# A helical minibinder on the surface of DisA

The surface covered by this binder is mostly helical, with nonpolar side chains lying among arginines and glutamines, and a strand and loop at one edge. It belongs to the bacterial DNA integrity scanning protein DisA.

Target sequence: MSDRGRDNVEILRSFAPGTLLRQGTELIVRQGTGALILLGSGSKVDRVSSGGFSLDGADFTAQRVAEVAKMDGGIVVDTDTMTITRVNVQFIPDPTIETIETGTRFRTAERLARQTGLPVLAISEERRATATVFIGEQSFGLRSPTDLFGQANQALNSLERLRRRVSDAEHGLTRAEADGVVTVRNVVVLLQRAAYVHRVYEGLSSLLVELGREAALIDIQANDIVEGVRTVGDLVYADYLPKGKRKTVSAIGMLSTVPMDDLQSGYRVAQELGLGPLENSVEPRGLRVLAGVPRLPDAVRGALLRHFESYRDLVGASVAELEQVEGVGRSRAHHIRSYLQRVERLASPLGDV

Starting binder, 82 residues: DDDDEEIFKLLDRLADNPDDAEEVVAQILKKLQRTPNFPFIRLMLELVFIALVELVEDSDEDNESLQALLDSFKGIYRSIVS

Co-folded model of the target and the binder:
């Protein structure tokens, strides 16, 4: 995302539902008076402003800005102090600046934004819900809170669908691990789907910014999905890294900059993650299966992984063999054995008969 | 807006039903042409991209037409997002 994209996102956040600027916008839309509001201060503002009244730092409230919008002319708001500083202003931007807008107010707003580099809010009096923020050479229509909330909820549903596809890949991987038939392709499919979840979350995050505080529940749900997917992805990646390499970064982090065209290619993902050819047979270290054992200390997990030379040796170990590991007494050995047996049974394609 | 709600319904159809995928993608693209919000357009295009990839991966050996649709969509995606 470019710096201009990030700056635009920050500016649009100040117009999210519940903010002072948004509340003022909504009152002006309801009263039908229109408005032209330049957001800034200093010589850039002075240079394009003529006439009107200067106010001595009147605090911005939605009601005050709506009242002054009933006057002819434009309004200047200092967003650093959140004060209305000038009202009834004649804005006189450079008329040679090109504009695609057709109404006088909107043409003036576009020219102001391009000339000053400051945000300009234009609200139409002829059209309901037509409020536009001009930023540099771009413009953004403000969406209703109801539409934004609906879009965010629907995007969250899409994110949850993608999370389920990660879960499906995890179940398939667990089955392949139980059958001893894992290939790099199995690992890549899971990590690829995890990257899709992250990519869609980034897009949803932009919608959540526009919603502001009203998106709190959606934001919590979306973040929980992404963190759960990252946890699974990190364990799987660590399980399948070649021995000469140590995990120092997240698989999702490594894939976050990969273009979508390349991200959909299993070959490209395997290359990016250093996993080798897709058809290679591989075996997990056992990190993920042991992470699922309740109340197992990290030191004991490490000792188990050091003691057994292969995943098959670990998951097939008897209680007596598990007891040989430092920190594993009889009770803990039975606990681990029971858990590993349950994992193997649930992975069986025919189930227990 | 009504158009926005219809795009999400179309995304659900695309994810669940490969038989009319080409028509559904065309309808989504037509509706996105009317949308003045690039972050929303980008999100929708990425959701379509992922849905098409998943349809190709999940297809029962009849992926030639879906693969052609995915390849065509990649061109559109690059021209809009790049």
């Amino acid at each position: 995302m470019s710096d201009r994209g990030r700056d635009n996102v920050e500016i649009l956040r100040s117009f999210a539902p519940g903010t002072l600027l948004r509340q003022g916008t909504e009152l002006i839309v309801r009263q039908g008076t229109g408005a032209l509001i330049l957001l800034g201060s200093g010589s850039k503002v002075d240079r394009v402003s003529s006439g009107g009244f200067s106010l001595d730092g009147a605090d911005f409230t939605a009601q005050r800005v709506a009242e002054v919008a009933k006057m002819d002319g434009g309004i200047v708001v200092d967003t650093d102090t959140m004060t209305i500083t000038r009202v009834n202003v004649q804005f006189i931007p450079d008329p040679t600046i090109e504009t695609i807008e057709t109404g006088t107010r909107f043409r003036t707003a576009e020219r102001l934004a391009r000339q000053t580099g400051l945000p300009v809010l234009a609200i139409s009096e002829e059209r309901r819900a037509t409020a536009t923020v001009f930023i540099g050479e771009q413009s953004f229509g403000l969406r209703s809170p109801t539409d934004l909330f609906g879009q965010a909820n629907q995007a969250l549903n899409s994110l949850e669908r993608l999370r389920r596809r990660v879960s499906d890949a995890e179940h398939g991987l667990t089955r392949a691990e139980a059958d001893g038939v894992v290939t790099v392709r199995n690992v890549v499919v899971l990590l690829q789907r995890a990257a899709y979840v992250h990519r869609v979350y980034e897009g949803l995050s932009s919608l959540l910014v526009e919603l502001g505080r009203e998106a709190a529940l959606i934001d919590i749900q979306a973040n929980d999905i992404v963190e759960g997917v990252r946890t699974v992805g990190d364990l799987v990646y660590a399980d399948y890294l070649p021995k000469g390499k140590r995990k120092t970064v997240s698989a999702i982090g490594m894939l976050s900059t990969v273009p979508m065209d390349d991200l959909q290619s299993g070959y490209r993902v395997a290359q990016e993650l250093g996993l080798g050819p897709l058809e290679n047979s591989v075996e997990p270290r056992g990190l993920r299966v042991l992470a699922g054992v309740p109340r197992l200390p990290d030191a004991v997990r490490g000792a188990l992984l050091r003691h057994f030379e292969s995943y098959r040796d670990l998951v097939g170990a008897s209680v007596a063999e598990l007891e040989q590991v430092e920190g594993v007494g009889r009770s803990r050995a039975h606990h681990i054995r029971s858990y590993l047996q349950r994992v193997e049974r649930l992975a069986s394609p025919l189930g227990d008969v | 807006d009504d158009d926005d709600e219809e795009i999400f319904k179309l995304l659900d159809r695309l994810a669940d039903n490969p038989d009319d995928a080409e028509e559904v993608v065309a309808q989504i693209l037509k509706k996105l042409q009317r949308t003045p919000n690039f972050p929303f357009i980008r999100l929708m295009l990425e959701l379509v991209f992922i849905a098409l990839v998943e349809l190709v991966e999940d297809s029962d050996e009849d992926n030639e037409s879906l693969q052609a649709l995915l390849d065509s969509f990649k061109g559109i995606y690059r021209s809009i997002v790049s």

All structures and binding changes here come from computational prediction, not laboratory measurement. Each design edits the running best, which is initially the starting binder.

## Along the binder's third helix

If L43Y is made, binding is likely to be much poorer. Binder L43 rests against target V200 and G203. Tyrosine keeps both contacts and hydrogen bonds to the V200 backbone, but binder F40, L47 and I50 each lose a contact. Glycine lets a neighboring helix approach closely, and the larger ring may disturb that fit. Leucine stays.

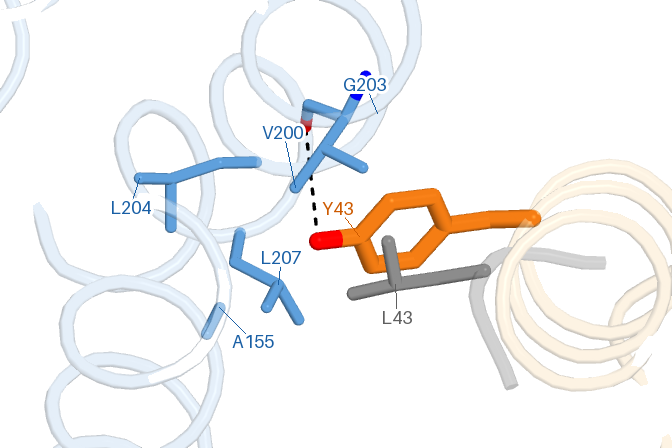
L43Y beside target V200 and G203, with the old side chain gray, the new one orange and target residues blue. The close-ups each come from a single predicted structure, whose polar contacts are dashed; the text goes by what most predictions agree on, which may be fewer bonds.

The E54Y variant's affinity is estimated to be higher than that of the running best. Glutamate forms salt bridges with target R161 and R165. Tyrosine gives these up and lies against L162, R165, R193 and Y196, while binder K74 gains a hydrogen bond to target Q264. Arginine offers a flat head and a hydrocarbon stem, so covering it with a ring may be worth more than pairing its charge. E54Y is carried forward.

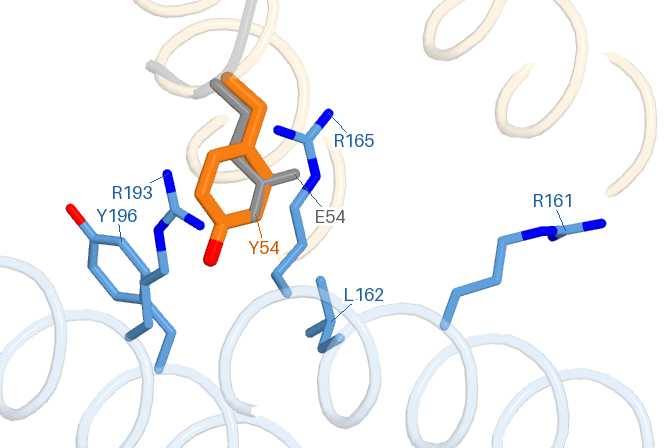
E54Y among target R161, L162, R165, R193 and Y196.

## The two ends of the interface

Predicted affinity after T35Y stands level with that of the running best. In a binder loop, threonine only grazes target R143, whereas tyrosine settles against it. The added contact may be too exposed to matter, and the edit is dropped.

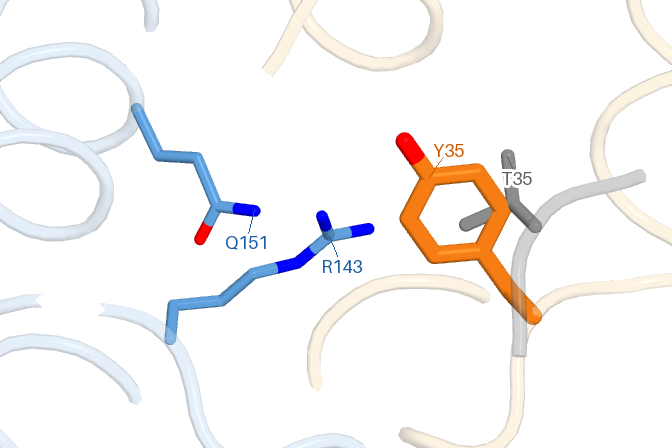
T35Y near target R143 and Q151.

It seems from the prediction that D1E/F40L is inconsequential for binding. The binder's first residue loses a backbone hydrogen bond to target D147. On helix 3, F40 touches target R143, Q151 and L207, while leucine just brushes Q151. These contacts appear dispensable here, but neither edit is kept.

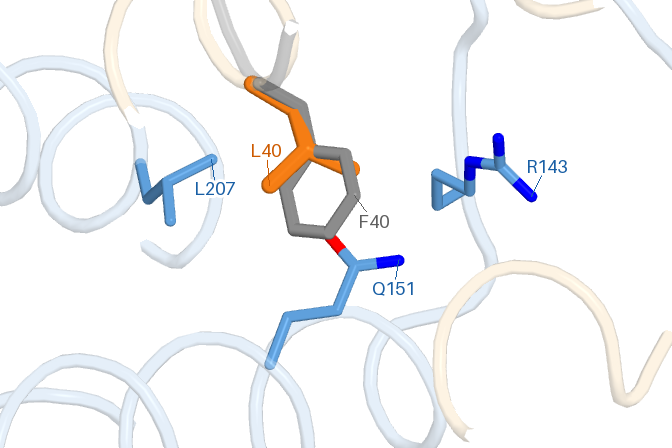
F40L with target R143, Q151 and L207.

When Y77I is introduced, modelled binding is essentially unchanged. On binder helix 4, tyrosine meets target M260, and isoleucine meets both M260 and D261. Nearby contacts are traded, with binder F49 moving from target Q264 to D261. Either side chain seems adequate to cover the methionine, and Y77 remains.

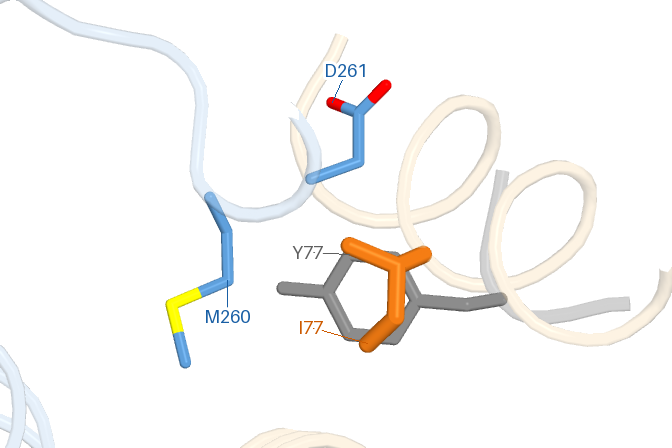
Y77I next to target M260 and D261.

## The flanks of the central helix

With L11Y/F49Y, affinity will probably increase. On binder helix 1, L11 has no lasting contact, but tyrosine reaches target S158. At position 49, the ring stays against target M260 and Q264, and its new hydroxyl hydrogen bonds to D261. Binder V53 and K74 lose their contacts with Q264. Either tyrosine could account for the gain, and both join the running best.

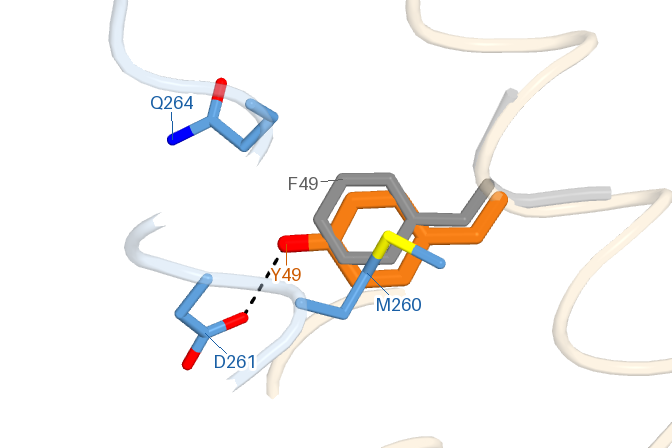
F49Y with target M260, D261 and Q264.

If P36M is made, binding is likely to be comparable. The binder's loop proline lies against target G141, with a hydrogen bond between their backbones. Methionine touches F140 instead, apparently an even exchange, and is not adopted.

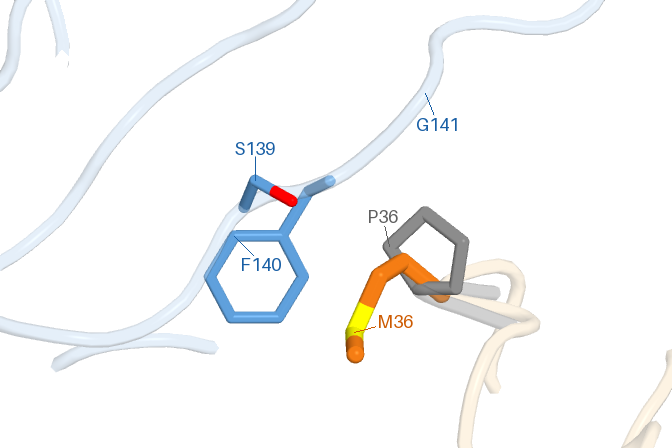
P36M near target S139, F140 and G141, with the old binder laid onto the new pose.

The Y11K/D12I variant's affinity is estimated to be far below that of the running best. Lysine hydrogen bonds to target S158 but brings a positive charge close to R161. Isoleucine removes binder D12's salt bridge to that same arginine, and binder A15 loses touch with it too. Repulsion and the lost pairing may both contribute, so the pair is discarded.

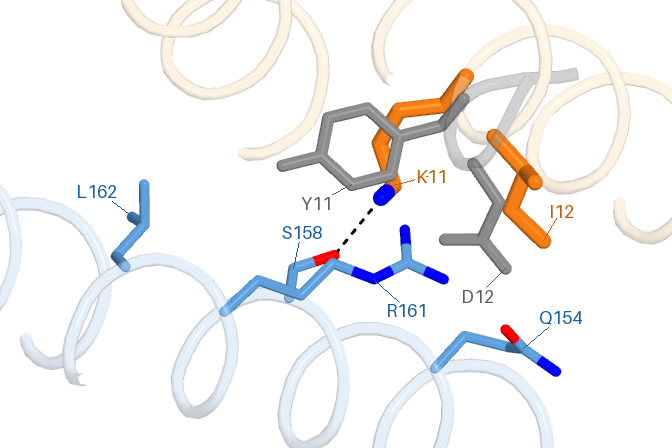
Y11K/D12I facing target Q154, S158 and R161.

## The nonpolar center and its arginine border

Computed affinity after I50S/Y77L stands far below that of the running best. Binder I50 fits against target L162, Y196 and M260, whereas serine scarcely reaches the first two. L77 contacts target M260 and D261, and binder Y49 rearranges its hydrogen bonds. Since position 77 tolerated isoleucine, lost nonpolar packing at 50 is the likelier cause, though the edits are not separated. Neither is kept.

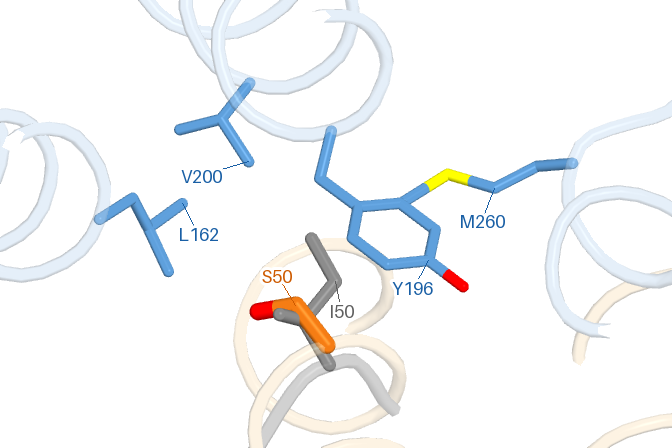
I50S, from the I50S/Y77L design, with target L162, Y196 and M260.

F40V/I50S appears, in the prediction, strongly unfavorable to binding. Valine loses target Q151 and only skims L207, while serine retains Y196 alone. This pair is also dropped. Two large losses now share I50S, which strengthens the suspicion that a small polar residue leaves this patch underfilled.

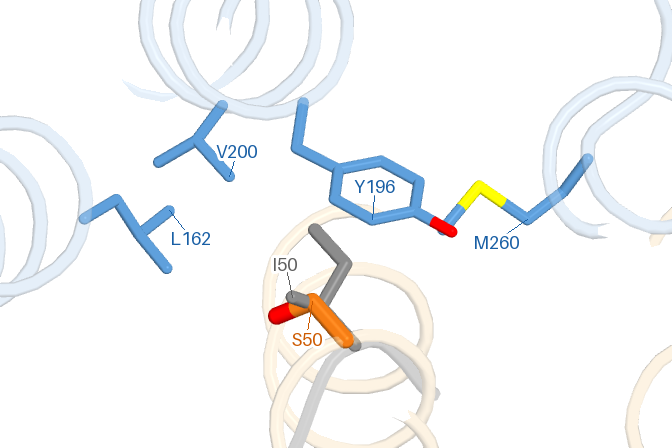
I50S, from the F40V/I50S design, with target L162, Y196 and M260.

When Y11R is introduced, predicted binding is weakened. Arginine gives up the ring's contact with target S158 and sits near R161, from which binder A15 again parts. With D12 intact, this design isolates position 11 and suggests that a positive charge suits it poorly. Tyrosine stays.

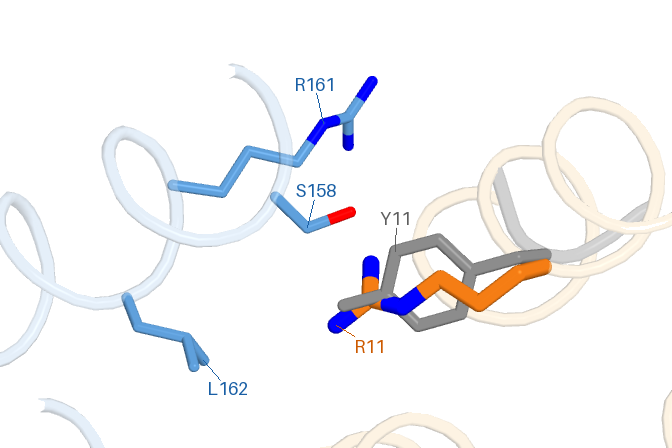
Y11R beside target S158 and R161.

With E57T, affinity will probably stay put. Binder E57 forms a salt bridge with target R193, and threonine makes no persistent contact. Charge pairs at an interface's rim compete with water, which may explain why this one is expendable. The running best keeps E57.

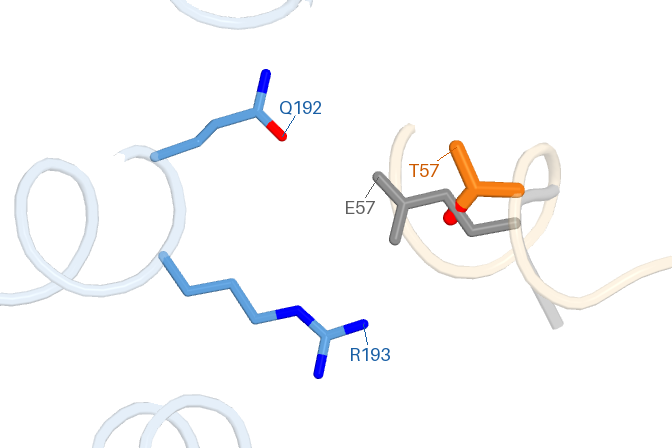
E57T near target Q192 and R193.

If I50W is made, binding is likely to be much poorer. Tryptophan keeps target Y196 and M260 and reaches L263 and Q264, but leaves L162. Binder E46 also loses target R199. The ring is probably too bulky for the space that isoleucine fills, so its additional neighbors do not compensate. I50 remains.

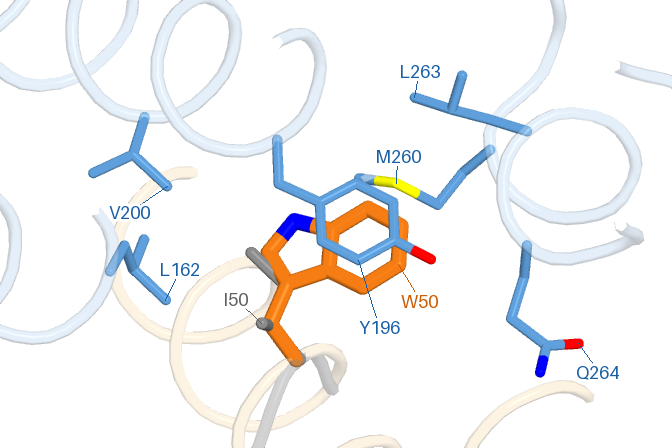
I50W among target L162, Y196, M260, L263 and Q264.

## From the binder's loop into helix 3

The P36D/E46L variant's affinity is estimated to be higher than that of the running best. Binder E46 lies against target R199 and M260 without a salt bridge, and leucine keeps both contacts while adding V200. Aspartate at 36 loses the backbone hydrogen bond to target G141, but neighboring binder N37 now touches target R143 and hydrogen bonds to Q151. Binder I50 loses target M260. A better nonpolar match at 46 is plausible, as is a better seated loop, and both edits are carried forward.

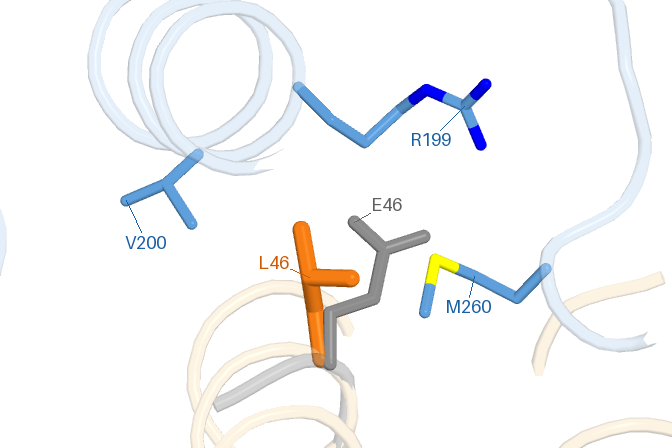
E46L against target R199, V200 and M260.

Predicted affinity after D1Q/F40R stands below that of the running best. Glutamine loses binder D1's salt bridge to target R143 and its backbone hydrogen bond to D147. Arginine at 40 keeps target L207 and pairs with E210, but approaches the like charge of R143, and binder N37 loses its new contacts. Both edits may make the surroundings of R143 less favorable, and neither is kept.

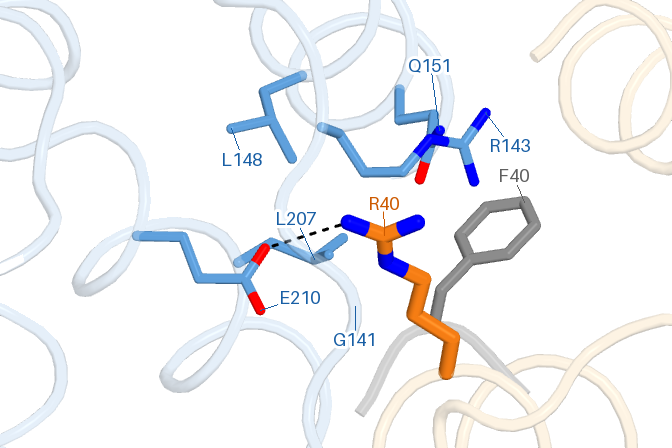
F40R with target R143, Q151, L207 and E210.

F40K/I50R seems, by prediction, highly unfavorable to binding. It replaces the phenylalanine on target Q151 and L207, and the isoleucine on L162 and Y196, with positive side chains. The variant cannot be placed reliably on the target, so its contacts offer no explanation. Putting charges on nonpolar patches near target arginines is a plausible cause, and the pair is dropped.

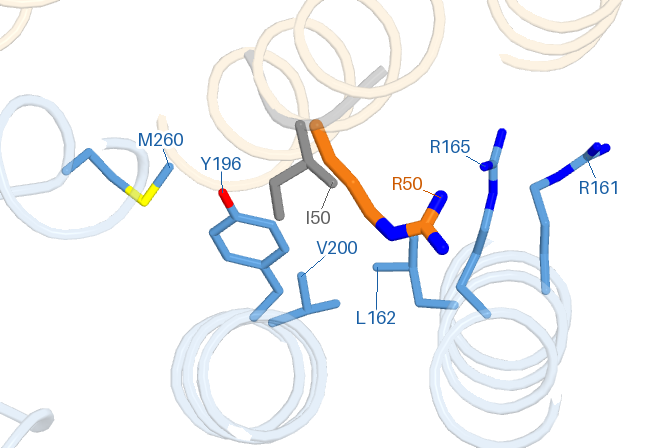
I50R near target L162, R165 and Y196, with the variant laid onto the earlier design's pose.

## The interface as a whole

The best design carries L11Y, P36D, E46L, F49Y and E54Y. Its interface is modelled with confidence, and it is predicted to bind far better than the starting binder.

Final binder: DDDDEEIFKLYDRLADNPDDAEEVVAQILKKLQRTDNFPFIRLMLLLVYIALVYLVEDSDEDNESLQALLDSFKGIYRSIVS

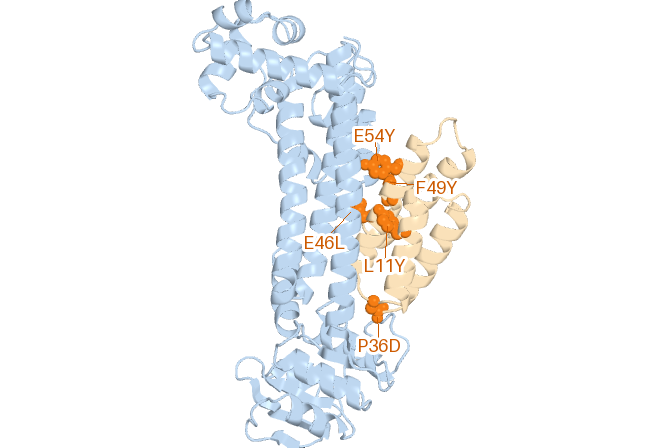
The final complex, with the target pale blue, the binder pale orange and side chains that differ from the start as orange spheres.

The predictions favor a closely fitted, largely nonpolar face on binder helix 3. It has leucine at 43 over target G203, isoleucine at 50 against L162 and Y196, and tyrosine at 54 among L162, Y196 and the adjacent arginines. Leucine at 46 and tyrosines at 11 and 49 are also favored, though each arrived with a partner edit. Binder D12 and D1 complement target R161 and R143, while positions 35, 57 and 77 appear more forgiving.

The changes to avoid are larger rings at 43 or 50, probably small polar or charged residues at 50, and positive charge at 11 or, less certainly, 40. In these models, DisA favors side chains that match the size and character of their site, and an extra hydrogen bond or salt bridge does not make up for a poor fit.